# Editing a nanobody against fluoroacetyl-CoA thioesterase

The target is fluoroacetyl-CoA thioesterase, a bacterial enzyme from the Terrabacteria group. Its site spans a helix, neighboring strands and loops, mixing hydrophobic patches with charged side chains.

Target sequence, possibly one domain of the enzyme: MSVFATPALVGLMEKAALSSVEPLLEQGTTTVGTRVDVKHLAATPVGMTVVATSRLVEVDGKRLVFEVEARDNVDLVGMGIHERFIVKTESFIRRVEDKLPKN

Starting nanobody: QVQLQESGGGLVQPGGSLRLSCAASGRISSTDMMSWFRQAPGKEREFVAVALGGGGKPFYADSVQGRFTVSRDDAKNTVYLQMNSLKPEDTAVYYCAIFGGWVSIADNPYWGQGTQVTVSA

Co-folded model of the target and the binder:
């Protein structure tokens, strides 16, 4: 039997945190993930729905700290702490693109 | 199931102050985020300030940092925005919004109807 994998759980929690803070961001900014510290507490069969939620608990300059949880319809499946950092989208993309070989 | 009503808007001269209030009816948790947004004519709605749940430190947009103070009174289900050193660019309709404490990708905040703030000589 295939089960919902821990990397997928982390991805779902990250999406919840990213989406929850999007309305609070100034134009031209976004957040990037910087830390994940989560536990995978229960197995979920592939095909069963898992819902992740987040709560913004601390803002320190550009650093954001979230509590994150995930549940299927039976159990608390995961929980932990996630950190994101506010960046200017254009500047961040340019810095990332600078890593690529030039034509 | 949450209804929000802003008050305290008005016309004020540059350098002046206003205090906005937003009273919520219905069930509000101390873990909910209580926030302020604003929308100037022809612009998108933008974030102003948020009072985090659980006693967290407030967070402000850069444009208002040091001039505006958000606070909340959980016993009255009310969030306040103290606006000092007002500038013409602060002219907007101000909305309060309440985000649930635990938010999924599918959740939507509750919005108030807005109160007009006009800063003009």
């Amino acid at each position: 039997m295939s089960v919902f994998a821990t990397p997928a759980l982390v991805g779902l929690m990250e999406k919840a945190a990213l989406s929850s803070v999007e309305p609070l961001l100034e134009q031209g900014t976004t957040t990037v993930g910087t830390r994940v510290d989560v536990k995978h507490l229960a197995a979920t069969p592939v095909g069963m729905t898992v819902v992740a939620t987040s709560r913004l608990v601390e803002v320190d300059g550009k650093r954001l700290v979230f509590e994150v949880e995930a549940r299927d319809n039976v159990d608390l499946v995961g929980m932990g702490i996630h950190e994101r950092f506010i960046v200017k989208t254009e500047s961040f993309i340019r810095r990332v693109e600078d890593k690529l070989p030039k034509n | 199931q949450v209804q929000l009503q802003e008050s305290g808007g008005g016309l004020v001269q540059p350098g002046g102050s206003l205090r906005l209030s937003c009273a919520a009816s219905g069930r509000i948790s101390s873990t909910d985020m209580m926030s302020w947004f604003r929308q100037a004519p022809g612009k998108e709605r933008e974030f102003v300030a948020v009072a985090l749940g659980g006693g967290g430190k407030p967070f402000y947009a850069d444009s208002v940092q040091g001039r505006f103070t958000v606070s909340r009174d959980d016993a009255k289900n009310t969030v306040y925005l103290q606006m000092n050193s007002l500038k013409p660019e602060d002219t907007a309709v101000y909305y309060c919004a309440i985000f649930g404490g635990w938010v999924s990708i599918a959740d939507n905040p509750y919005w108030g109807q807005g109160t007009q703030v006009t800063v003009s000589a």

Every structure and outcome here is computed, with nothing measured in a lab. Numbering runs sequentially along each chain and follows no antibody scheme.

At the start, Trp102 in the binder's CDR3 loop lies across the target's strands, and Val103 sits against the helix. In CDR2, Leu52 and Phe59 meet target Leu56 and Val59. Framework residues Phe37 and Phe47 cover target Pro23 and Leu24.

## Phe59→Ile + Gly101→Thr

Could these edits weaken the interaction? Yes, they likely weaken it greatly. Binder Phe59 originally rests on target Val59, while Gly101 grazes target Ser54 and Arg55. The edited design has no reliable pose, and neither edit can be singled out.

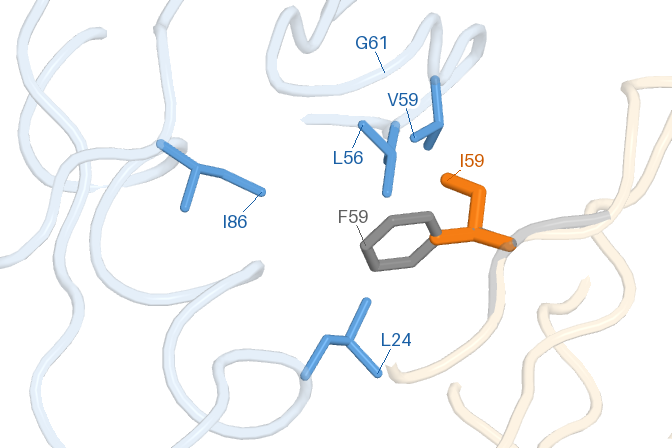
Phe59→Ile is laid onto the earlier pose, old side chain gray and new orange, with target Leu24, Leu56, Val59 and Ile86 in blue. In every panel, a dashed line is a polar contact in that particular model; some don't hold up in repeat predictions, and the text doesn't count them.

## Gly56→Asp + Phe99→Leu + Ser104→Gln

Does this trio strengthen, weaken or preserve binding? It weakens it severely, by this estimate. Beforehand, binder Phe99 leans on target Pro23, while Gly56 and Ser104 skim the target's strands. No dependable pose emerges to show which change matters.

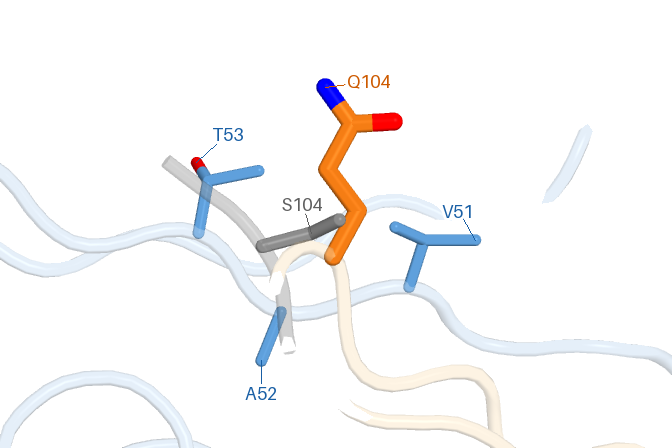
Ser104→Gln appears with target Val51, Ala52 and Thr53.

## Ile105→Asp

Which way does affinity move with Ile105→Asp? The prediction stays about level. Isoleucine brushes target Ser19 and Ala52, whereas aspartate forms a salt bridge with target Lys15. The cost of stripping water from both charges may cancel their attraction. The edit is not kept.

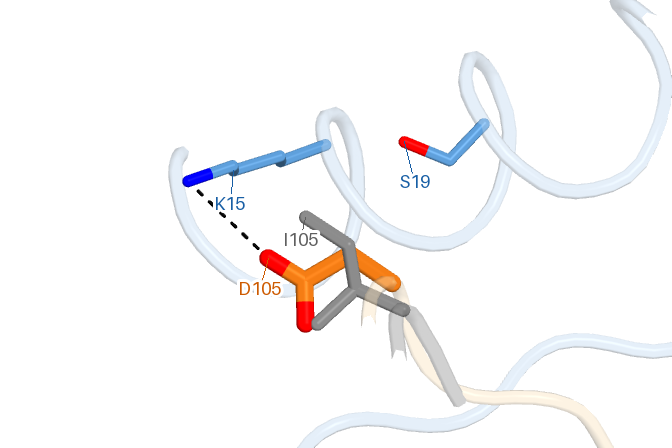
Ile105→Asp appears with target Lys15 and Ser19.

## Trp102→His + Ser104→Thr

Is this pair bad news for binding? Yes, predicted binding suffers badly. Binder Trp102 spans two target strands, Thr53 to Arg55 and Glu67 to Glu69, while Ser104 makes only glancing contact. Histidine may be too small to cover that surface, but the new pose is uncertain and the edits are not separated.

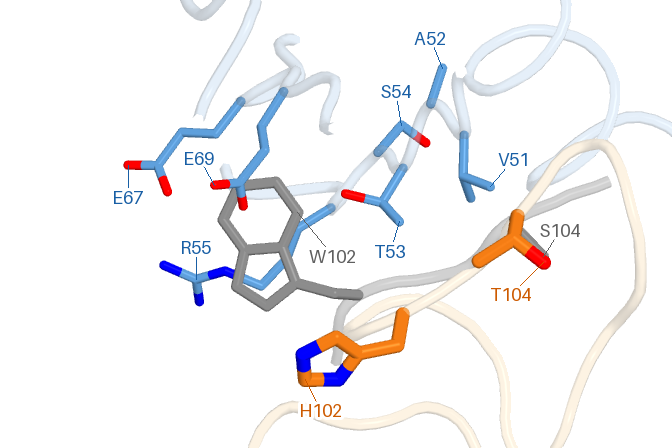
Trp102→His + Ser104→Thr appears with target Val51 to Arg55, Glu67 and Glu69.

## Leu52→Ile + Phe99→Val + Gly101→Ser

How do these edits change affinity? They probably lower it sharply. They alter the binder's contacts with target Leu56 and Pro23 and add a side chain near target Arg55. Without a trustworthy pose, the cause stays open.

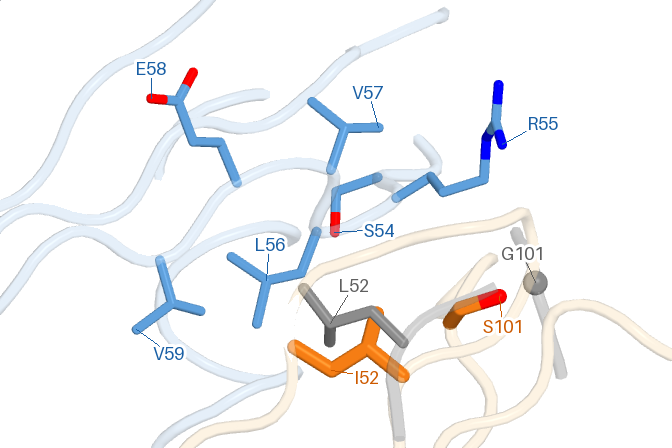
Leu52→Ile + Gly101→Ser appears with target Ser54 to Val59.

## Lys57→Trp + Phe99→Met + Trp102→Tyr

Could this combination loosen the interaction? Yes, a large loss is predicted. Binder Lys57 only grazes target Val59, but Phe99 and Trp102 both press rings against the target. Changing those rings may cost packing, though no reliable pose confirms it.

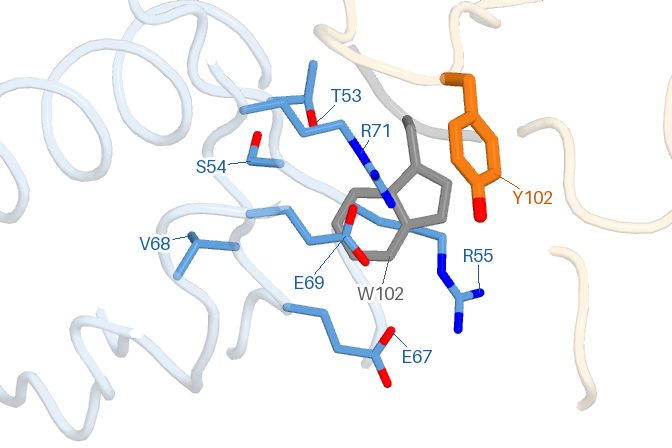
Trp102→Tyr is laid onto the earlier pose, with target Thr53 to Arg55, Glu67 to Glu69 and Arg71.

## Gly101→Trp + Trp102→His + Val103→Tyr

What is the best estimate for these edits? Binding is expected to be much weaker. Binder Val103 originally touches target Ser20 and shares a backbone hydrogen bond with target Ser54. Rewriting it along with both preceding residues leaves no credible pose and no single culprit.

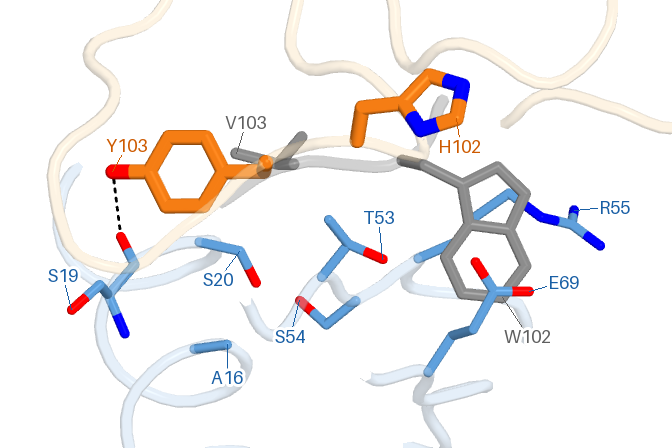
Trp102→His + Val103→Tyr appears with target Ala16, Ser19, Ser20, Thr53 to Arg55 and Glu69.

## Leu52→Asn + Phe59→Met + Trp102→His

Where does affinity go with this set? Steeply downward, in the prediction. All three original residues lie on the target's strands, so lost hydrophobic coverage is a plausible cause, although the new contacts are unresolved.

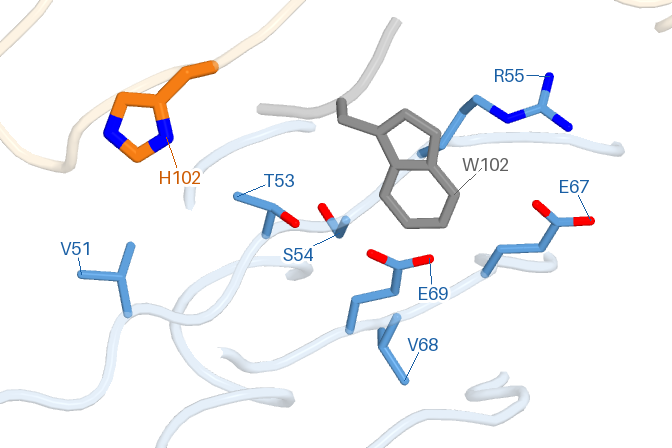
Trp102→His is laid onto the earlier pose, with target Val51, Thr53 to Arg55 and Glu67 to Glu69.

## Leu52→Phe

Does Leu52→Phe spell trouble? Yes, computed binding falls a long way. Leucine fits against target Leu56, while the phenylalanine design cannot be placed with confidence. Both are hydrophobic, which suggests that shape matters here.

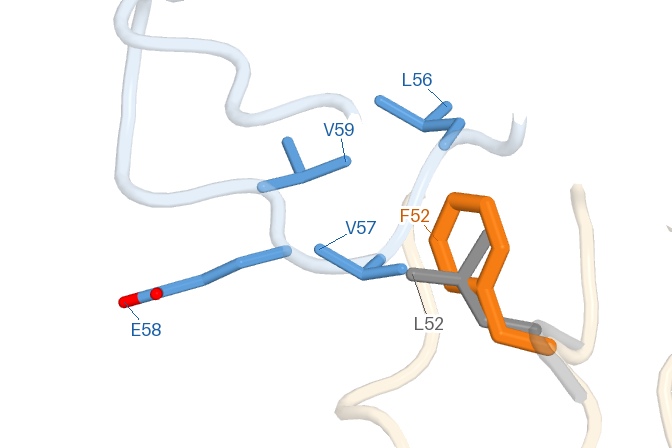
Leu52→Phe is laid onto the earlier pose, with target Leu56 to Val59.

## Gly101→Lys

What does Gly101→Lys do to affinity? It probably lowers it greatly. Glycine hardly touches target Ser54 and Arg55, yet this edit alone leaves no reliable pose. The loop may need glycine's small size or backbone freedom, consistent with the losses in designs carrying threonine, serine or tryptophan here.

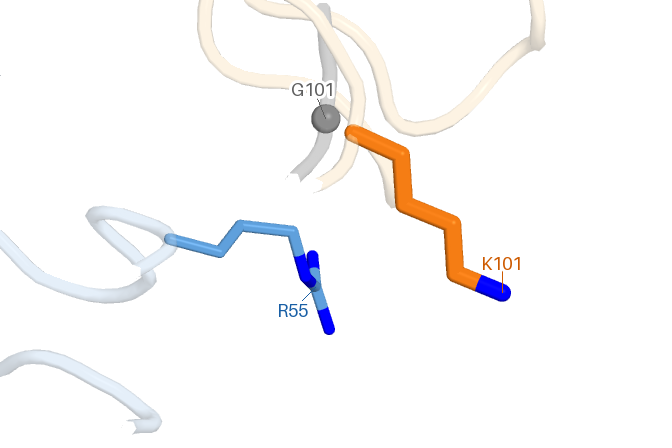
Gly101→Lys appears with target Arg55.

## Trp102→Phe

Could Trp102→Phe weaken the interaction? Yes, likely by a wide margin. Tryptophan's contact across two target strands gives way to an uncertain pose. Being aromatic seems insufficient, and the broad indole ring may be what this surface needs.

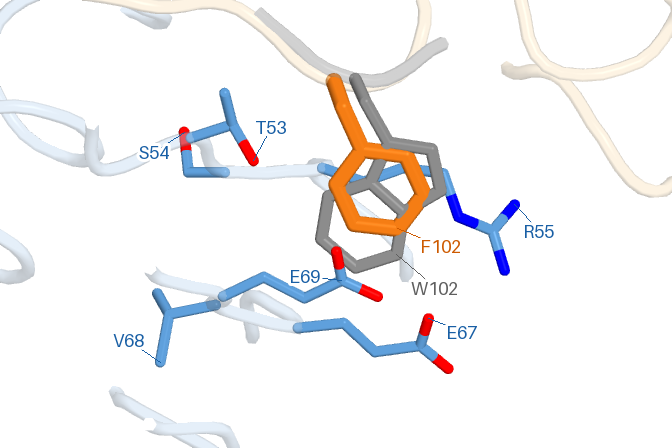
Trp102→Phe appears with target Thr53 to Arg55 and Glu67 to Glu69.

## Gly101→Glu + Trp102→Leu

Is binding stronger, weaker or unchanged with this pair? Far weaker, by this estimate. Glutamate could in principle pair with target Arg55, but no dependable pose supports that, and both positions are already sensitive to single edits. The starting nanobody remains the best design so far.

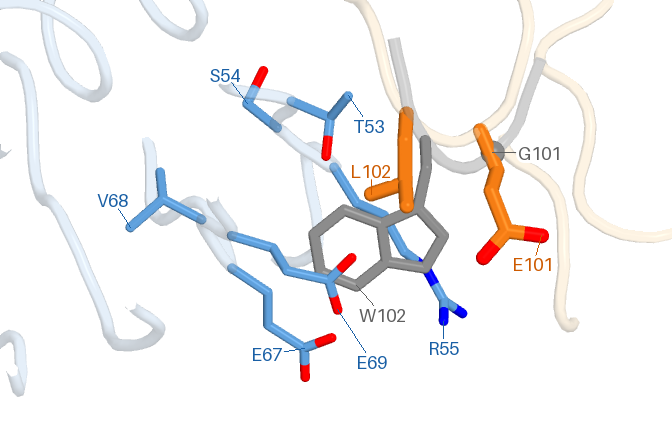
Gly101→Glu + Trp102→Leu appears with target Thr53 to Arg55 and Glu67 to Glu69.

## Thr31→Met + Val103→Tyr + Ser104→Lys

Which direction does affinity take with these edits? Upward, as modelled. Binder Met31, in CDR1, settles against target Arg55, and Lys104 against target Val51, where their predecessors only brushed. Tyr103 keeps the contact with target Ser20 and the backbone bond to Ser54, while reaching Ala16 and Ser19 on the helix. Binder Ile105 also gains contact with target Ala16.

Longer side chains seem to fill out the interface, though no edit earns the credit alone. All three carry forward in the best design so far.

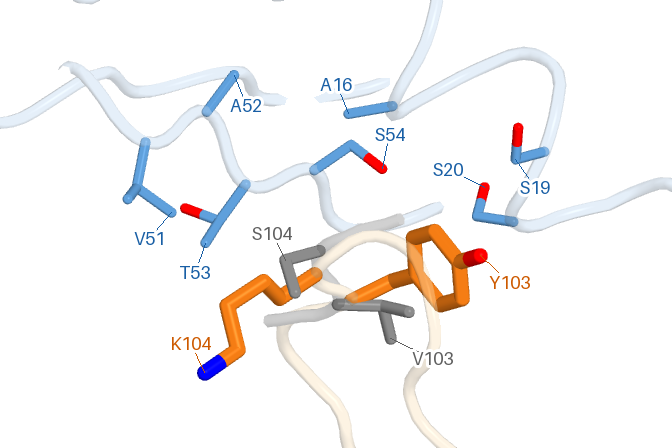
Val103→Tyr + Ser104→Lys appears with target Ala16, Ser19, Ser20 and Val51 to Ser54.

## Gly53→Leu

Is Gly53→Leu bad news for binding? Yes, predicted binding drops far below that of the best design so far. Binder Gly53 skims target Arg55, and leucine leaves no credible pose, perhaps because it distorts CDR2. Glycine stays.

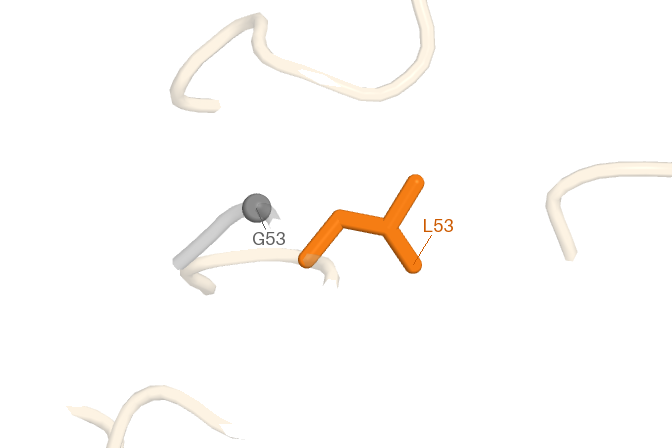
Gly53→Leu appears with no target residue close enough to draw.

## Lys57→Met + Phe59→Leu

How does this pair change affinity? It probably raises it. As before, binder residue 57 grazes target Val59 and residue 59 rests on it. The new contacts lie elsewhere, as binder Met33, Phe37 and Val50 close around target Leu24. The nanobody may seat more snugly, through either edit or both, and the pair joins the best design so far.

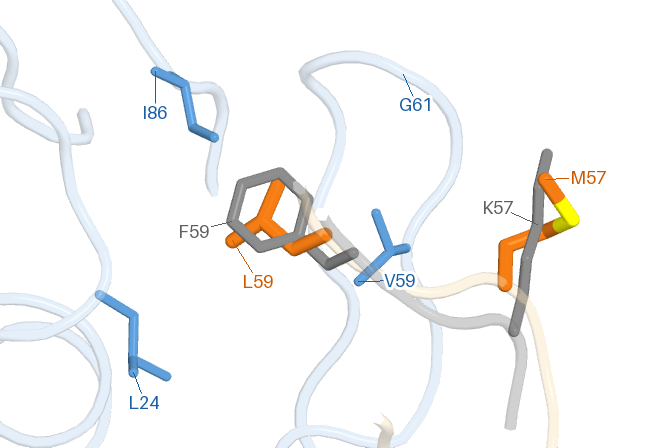
Lys57→Met + Phe59→Leu appears with target Leu24, Val59, Gly61 and Ile86.

## Ala106→Gly

Could Ala106→Gly weaken the interaction? Unlikely; it is predicted to strengthen it. Neither residue touches the target steadily, and binder Ile105 loses its contact with target Ala16, so the contacts do not explain the gain. The edit carries forward.

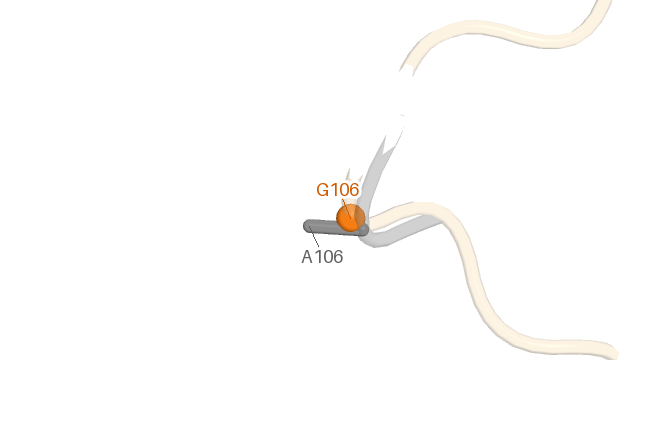
Ala106→Gly appears with no target residue close enough to draw.

## Tyr103→Leu

Does Tyr103→Leu strengthen, weaken or preserve binding? It roughly preserves it, by this estimate. Leucine gives up target Ala16 and Ser19 but keeps Ser20 and the backbone bond to Ser54. Elsewhere, binder Phe47 reaches target Leu25, Ile105 regains target Ala16, and the Gly53 backbone hydrogen-bonds to target Arg55, while binder Ala61 leaves target Glu26. These shifts may balance out, and tyrosine stays.

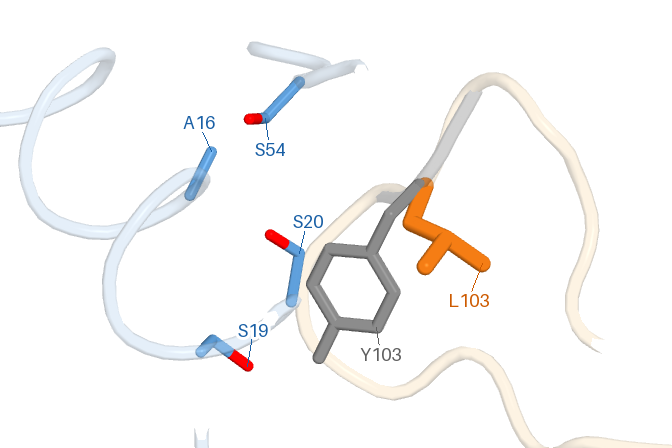
Tyr103→Leu appears with target Ala16, Ser19, Ser20 and Ser54.

## What this target wants from a binder

The best design overall carries Thr31→Met + Lys57→Met + Phe59→Leu + Val103→Tyr + Ser104→Lys + Ala106→Gly. It is predicted to bind far better than the start, with a confidently modelled interface.

Final sequence: QVQLQESGGGLVQPGGSLRLSCAASGRISSMDMMSWFRQAPGKEREFVAVALGGGGMPLYADSVQGRFTVSRDDAKNTVYLQMNSLKPEDTAVYYCAIFGGWYKIGDNPYWGQGTQVTVSA

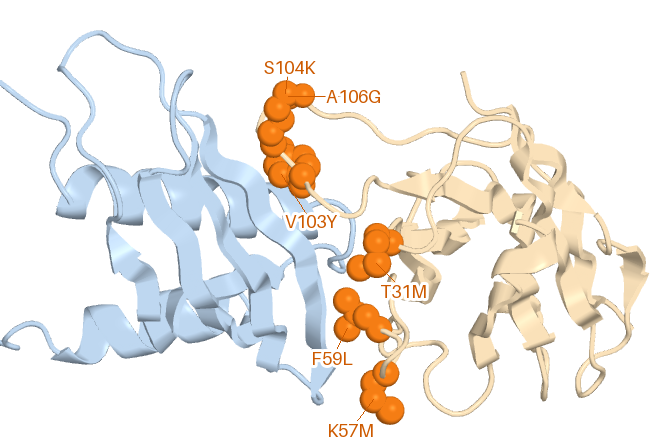
The final complex shows the target in pale blue and the binder in pale orange, with changed side chains as orange spheres.

On the target's strands, the predictions favor a broad tryptophan at binder position 102 and a leucine at 52. Position 103 accepts tyrosine or leucine against the helix, both preserving the backbone bond to target Ser54. Target Pro23 and Leu24 sit in a hydrophobic cluster of binder Met33, Phe37, Phe47, Val50 and Phe99, while binder Asp62 forms a salt bridge with target Lys62.

The predictions also favor binder Met31, Tyr103 and Lys104 as a group, Met57 and Leu59 as a pair, and glycine at 106. They argue against shrinking Trp102, putting phenylalanine at 52, or replacing Gly53 or Gly101, however little those glycines touch the target.